A helical minibinder against SdhE

The starting design is a 72-residue minibinder of three helices, set against the FAD assembly factor SdhE from a gammaproteobacterium.

Target sequence: MKNLNKQRMFWQSRRGMLELDLLLVPFVQEVFDDLTTDDQVLYQDLLDHEDQDIYAILMGSSHSEYEKYSAITSKILGHSKAQHLNTVLNTKK

Starting binder: SEEERREFRRRMSRRAEDHARREGMTVEELRRRIEEHRRTLEGPEREEFRDVIEEIIDIMEELLERMERRQQ

A model of the two together, with the target as the first chain:
């Protein structure tokens, strides 16, 4: 077991909001261990919010207090984009 | 590859199904959530990721169709 923190992050990444469950669980399983320590801390901090706030942050809420999450939310959405759209992009080339 | 995309989509669909069962989601709740999220997508933020969020919503719509058929 390389990182006990990952097991806690997995449990915290499972949310009552379906769309968050679909975005966060693959990210924590596939990307979290490769993040810098700073980004891992930002991810943990993000998960302390309620589901609707996390979703608003991911969607680019303009509240200044959420600007610190910009890097981690871009990585979450970027991972999902690569998973969903990578094959389509390759076909279009 | 097309095969890899289909497998990923299938995994996500299964995750959505398991989630809905665990949380006890109803057809009406899922339908309302989908409508709310489509309104949220009309905002200007994160336009570069809009495709991703639409894919998530499409998974939710497919789940809704399956749940509606089971009620019949």

Binder helix 1 runs from F8, against target Q83 and H84, past M12 and R15, over target L22, to H19 and R22, which engage target D21. Helix 2 reaches target E19 and Y55 through H37, and helix 3 lays F49, V52, I56 and M60 across a surface that includes target L18, L23 and L77. The structures, and the effect of every sequence change, are computed rather than measured. Each step mutates the parent sequence, the best binder so far, and is judged against it.

Step 1 is L30S+R33L, in helix 2. L30 grazes target L18, and R33 lightly touches the target from G16 to E19. The predicted effect is strongly negative. Neither new residue keeps a lasting contact. Serine may undermine the binder's own packing, and leucine removes a positive charge near target E19, but the two cannot be separated here.

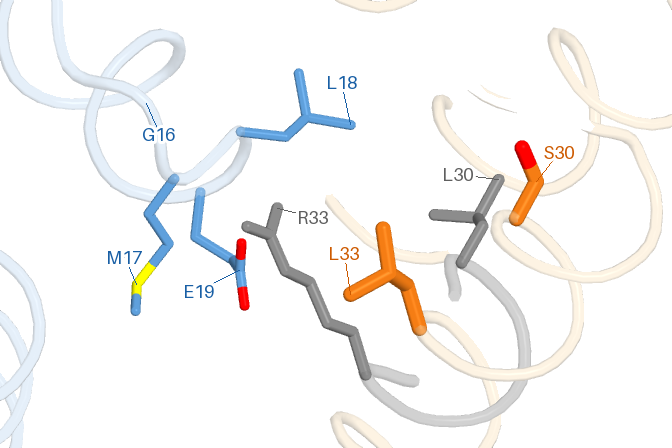
L30S+R33L near target G16, M17, L18 and E19, with old side chains in gray, new ones in orange and target residues in blue. Throughout, dashed lines are the polar contacts of just the one model drawn; only those that persist from model to model count as bonds in the text.

Step 2, A16V+E48D, changes an alanine that just reaches target L18 and L22, and a glutamate whose backbone hydrogen-bonds to target K81. Predicted affinity falls sharply, and the binder can no longer be placed reliably. Valine may be too bulky for the space, and both replacements are poorer helix formers.

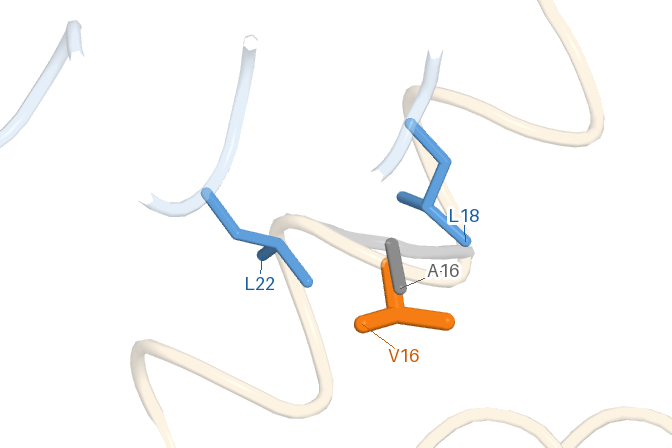
A16V beside target L18 and L22.

In step 3, H19F+E23W, the histidine hydrogen-bonds to target D21 and the backbone of G16, which the glutamate only brushes. The pair is predicted to weaken binding. Both new rings rest against target G16, and F19 also meets M17 and L18, but the hydrogen bonds are gone, as is the salt bridge from binder R22 to target D21. Nonpolar contact seems a poor substitute for partners to that aspartate.

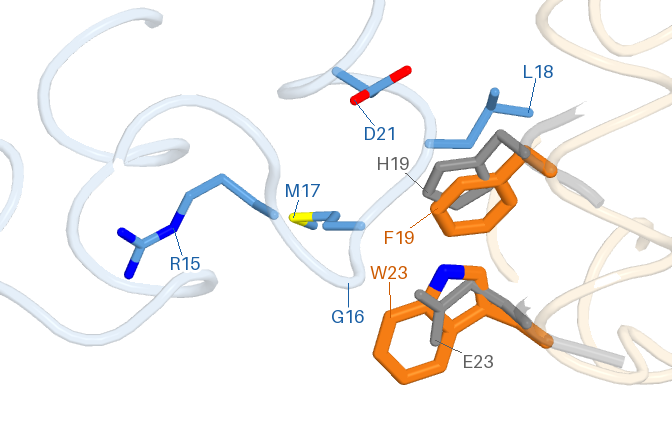
H19F+E23W with target G16, M17, L18 and D21.

Step 4 combines A16V+R22E. A16 sits near target L18 and L22, while R22 pairs with target D21 despite lying close to target R14. The change is predicted to be highly deleterious, with no dependable binding mode. Glutamate would probably repel D21, although valine at 16 has now appeared in both such collapses and could be enough alone.

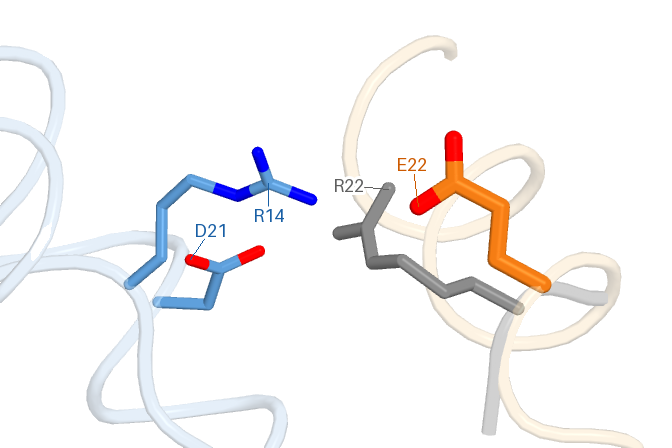
R22E near target R14 and D21, with the variant superimposed on the earlier design's pose.

Step 5 is E29R+H37S. E29 has no regular partner on the target, whereas H37 hydrogen-bonds to target E19 and leans on Y55. Predicted affinity rises, and this becomes the parent sequence. S37 keeps the bond to E19, and R29 makes no steady contact at this stage. Elsewhere, binder T40 reaches target M59, binder D51 meets target H84, and binder R15 bonds to target Q29. The smaller serine may let helix 2 settle closer, though the charge reversal could also contribute.

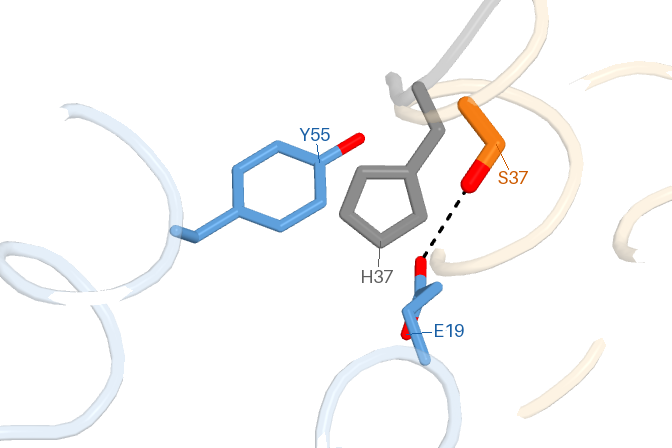
H37S beside target E19 and Y55.

Step 6, F8M+L30K, replaces the ring lying against target Q83 and the leucine at the edge of target L18. The predicted effect is large and negative, and the placement of the binder becomes uncertain. Both polar replacements of L30 have now accompanied a steep drop, suggesting a structural role, but losing the ring may matter too.

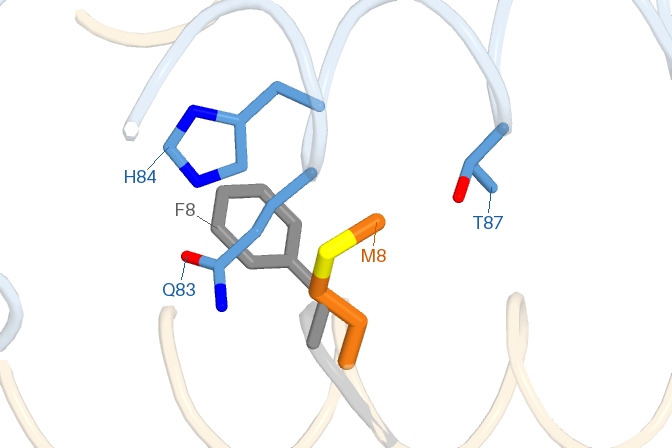
F8M near target Q83, H84 and T87.

In step 7, M12V+I56K, the methionine covers target L22 and P26, and the isoleucine lies against target E19 and L23. Predicted affinity falls. V12 scarcely reaches L22, and K56 lies along target L22 and L23 without pairing with E19. Shortening one side chain and charging the other probably both suit this leucine-rich patch poorly.

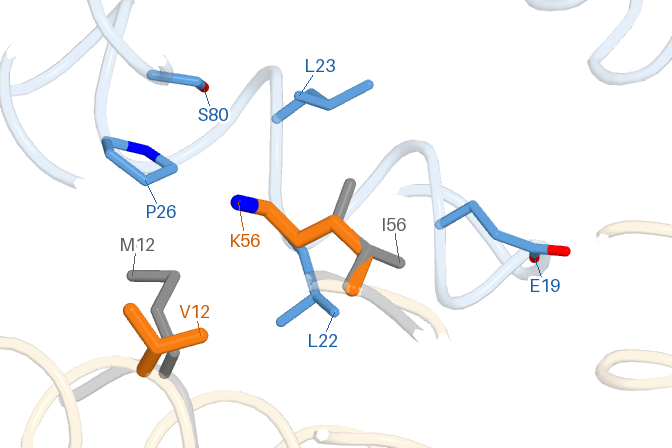
M12V+I56K with target E19, L22, L23 and P26.

Step 8, A16L+R29E, enlarges the alanine near target L18 and L22 and reverts an arginine that has no regular target contact. This is predicted to weaken binding greatly, again leaving no reliable arrangement. Leucine forms helices well, so crowding is the simplest explanation covering both valine and leucine at 16, although neither is tested alone.

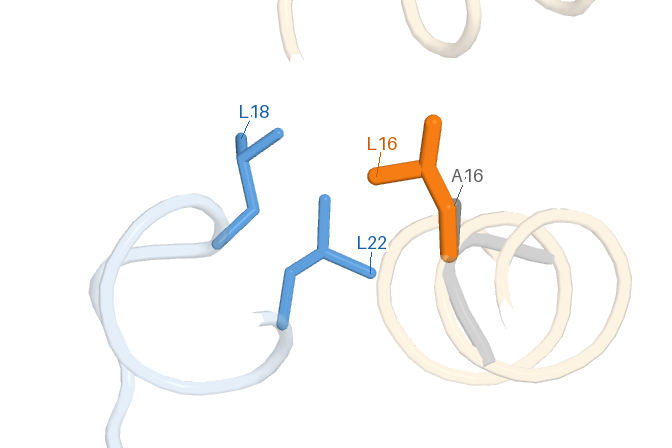
A16L beside target L18 and L22.

Step 9 makes F49Y+L63F in helix 3. F49 lies on target L77, G78 and K81, and L63 grazes target L18. The pair is predicted to be neutral. Y49 stays against L77 and K81, while F63 makes no persistent contact. Binder R15 trades its packing with target L22 and V25 for a salt bridge to target E30. The site at 49 apparently has room for a hydroxyl.

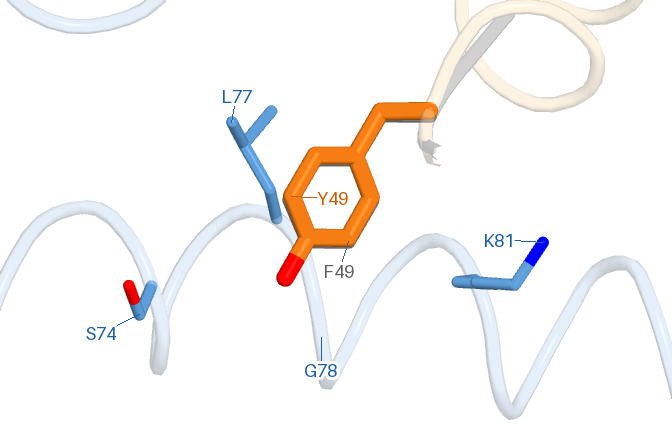
F49Y with target S74, L77, G78 and K81.

Step 10 is M25I+S37H. The loop methionine lightly touches target L18, and the serine bonds to target E19. The predicted effect is negative. I25 loses touch with the target, and H37 rests on E19 and Y55, bonding to the tyrosine. Binder H19 loses its bond to target D21, and binder R15 its bond to target Q29, so either mutation may be unsettling helix 1.

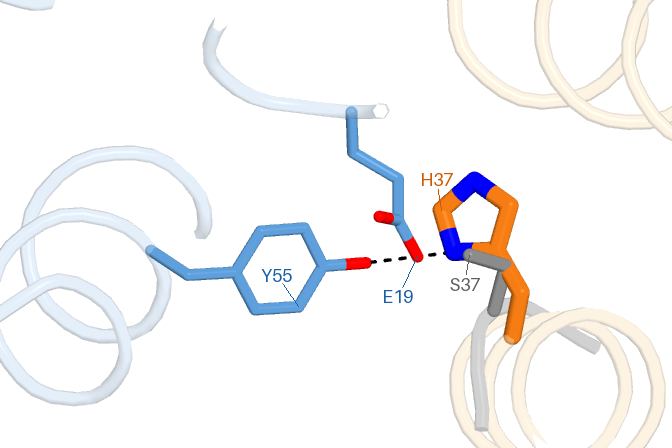
S37H beside target E19 and Y55.

In step 11, E45W+E55D, the two glutamates make glancing contact with target M59 and H84, respectively. Predicted affinity is essentially unchanged. W45 lies against M59 and D55 against H84, but binder M12 slips off target P26 and binder R15 releases target Q29. Gains and losses may simply cancel.

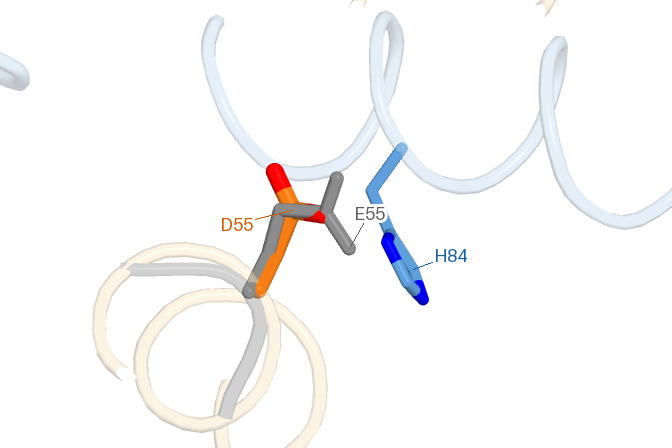
E55D beside target H84.

Step 12 is the conservative pair D18E+I53L. D18 has no consistent target contact, and I53 rests on target M59. It is predicted to strengthen binding and is carried forward as the parent sequence. E18 remains unengaged, and L53 only skims target E19 and Y55. The gains lie elsewhere: binder S37 bonds to target Y55, binder R33 meets target M17, and binder R46 makes a backbone-to-backbone bond with target M59, while binder E48 and F49 leave target K81. Both new residues favor helices, which may improve the binder's seating, but their own contacts do not explain the result.

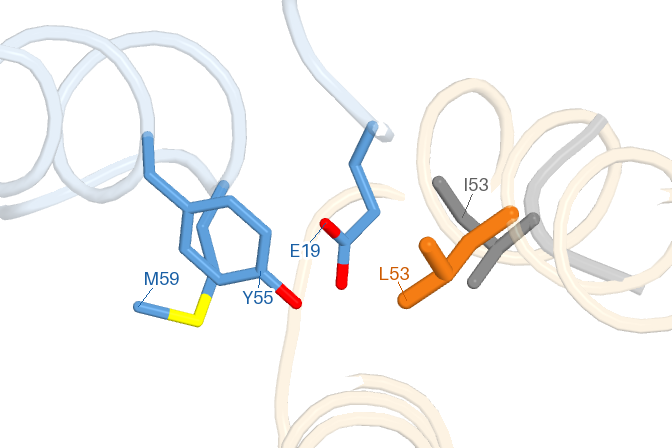
I53L with target E19, Y55 and M59.

Step 13, R5K+M12R, alters an arginine bonded to the backbone of target H84 and the methionine over target L22 and P26. The predicted effect is negative. K5 makes no lasting contact, and R12 bonds to target S80 instead of covering the nonpolar patch. As with valine, the loss of that cover is a plausible cause, alongside the missing bond at position 5.

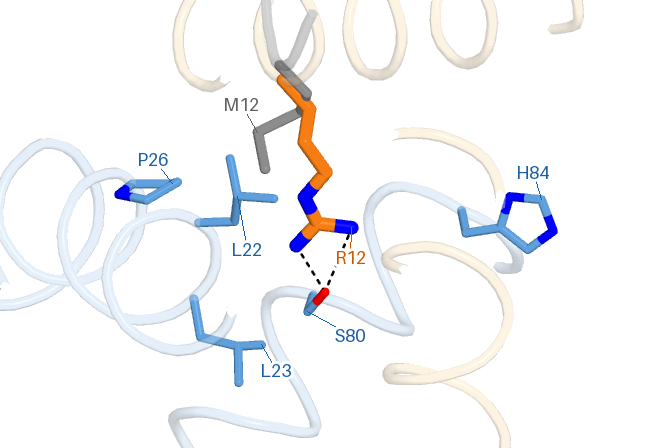
M12R with target L22, P26, S80 and H84.

Step 14 is E4K+F49W. E4 just brushes target N86, and F49 now nestles among target Y55, L58, M59 and L77. The change is predicted to be neutral. K4 has no regular partner, while W49 lies toward target L77, G78 and K81. Binder E48 regains its backbone bond to K81 as binder R46 loses bonds to target M59 and S74. A larger ring seems to be accommodated by a roughly even exchange of contacts.

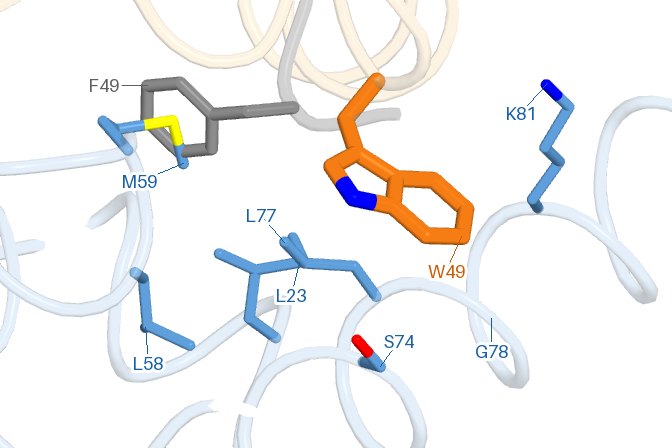
F49W with target L58, M59, L77, G78 and K81.

In step 15, F8R+I59A, the phenylalanine lies against target Q83 and H84, and the isoleucine grazes target L22 and H84. Predicted affinity drops. R8 retains only H84, and A59 is out of reach. Binder R11 loses its salt bridge to target E30, and binder R15 lets go of target V25 and Q29, suggesting that one or both hydrophobic residues help position helix 1.

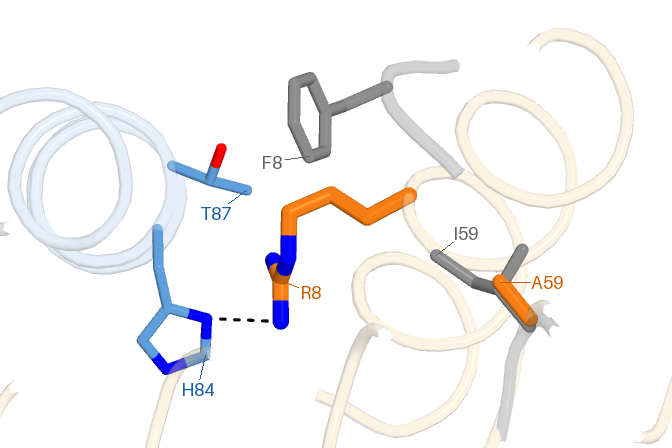
F8R+I59A near target H84 and T87, with the old binder superimposed on the new pose.

Step 16, E4D+D51A, changes the glutamate near target N86 and an aspartate salt-bridged to target K81. The predicted effect is negligible. D4 is unengaged, A51 only skims K81, and binder S37 loses its bond to target Y55. The salt bridge appears dispensable, perhaps because water competes well for such charges.

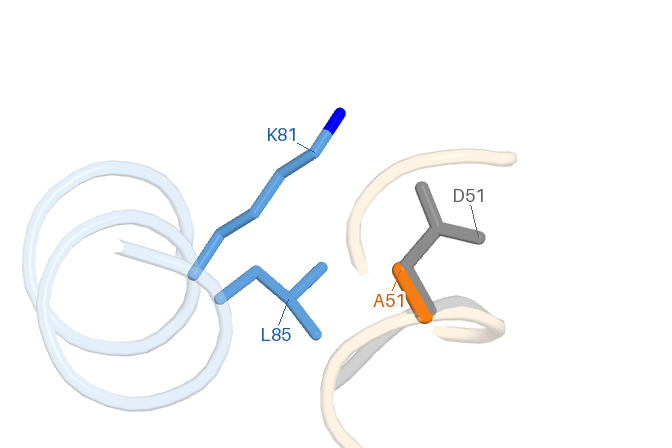
D51A near target K81 and L85.

Step 17 is E2N+E48S. E2 has no stable contact with the target, and E48 leans on target L77. Predicted affinity holds about level. N2 stays free and S48 still touches L77, so the charge at 48 seems unnecessary. Binder S37 and R46 lose bonds to target Y55 and S74, respectively, without apparent cost.

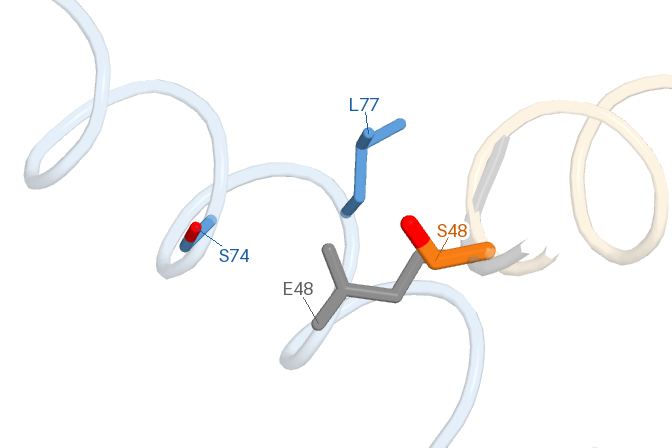
E48S beside target S74 and L77.

Step 18, F8L+S37H, replaces the ring against target Q83 and H84 and the serine bonded to target E19 and Y55. The pair is predicted to be strongly deleterious. L8 keeps only Q83. H37 preserves the hydrogen bonds, yet binder M25, T40 and E45 lose their packing with target L18, Y55 and M59, respectively. Histidine may prop the surfaces apart, which would fit steps 5 and 10, though the missing phenylalanine could share the blame.

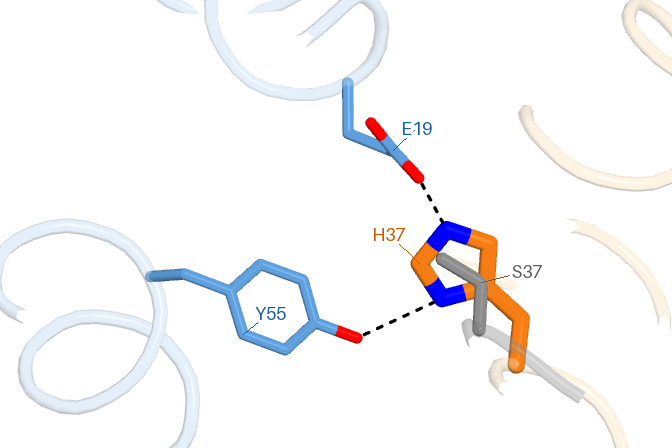
S37H with target E19 and Y55.

Step 19 is E4K+F49M, again changing the glutamate near target N86 and the ring among target Y55, L58, M59 and L77. It is predicted to weaken binding. K4 is unengaged, M49 keeps only M59 and L77, and neighboring binder E45 and R46 lose packing and a backbone bond to target M59. Since E4K also appears in the neutral step 14, the comparison points to position 49, where a broad aromatic ring probably fills the site better than a flexible chain.

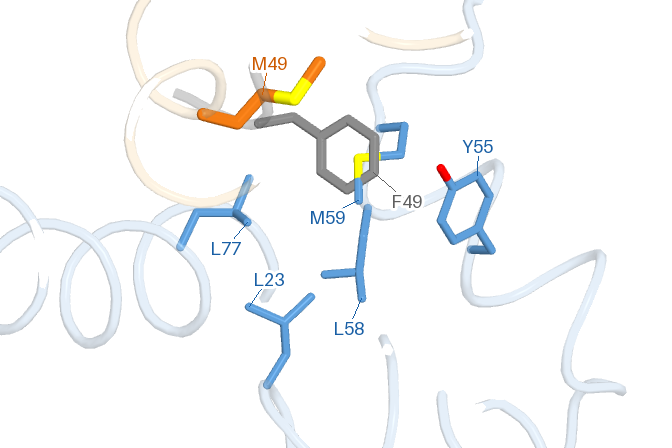
F49M with target L23, Y55, L58, M59 and L77.

The best design overall comes from step 12 and carries D18E+E29R+H37S+I53L. Its predicted binding is much stronger than that of the starting design, and its interface is modelled with confidence. In this complex, binder R29 also bonds to the backbone of target G16, and binder R33 forms a salt bridge with target E19.

Final binder: SEEERREFRRRMSRRAEEHARREGMTVERLRRRIEESRRTLEGPEREEFRDVLEEIIDIMEELLERMERRQQ

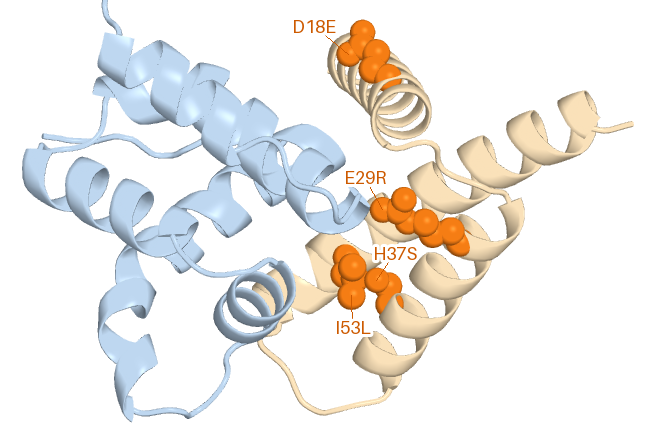
The whole final complex, with the target in pale blue, the binder in pale orange and side chains that differ from the start as orange spheres.

Against SdhE, the predictions favor nonpolar cover for the exposed leucines, with polar partners around them. On the binder, that means M12 over target L22 and P26, I56 against target L23, F8 against target Q83 and H84, and an aromatic residue at 49 beside target L77. Binder H19 and R22 supply hydrogen bonding and positive charge to target D21, while a small serine at 37 and R33 serve target E19. Binder positions 2, 4, 48 and 51 look more tolerant.

The predictions disfavor enlarging binder A16, putting polar residues at 30, introducing charge at 12 or 56, restoring histidine at 37, and removing the rings at 8 or 49. Because every mutation comes paired with another, these preferences remain inferences, best supported where different pairings agree.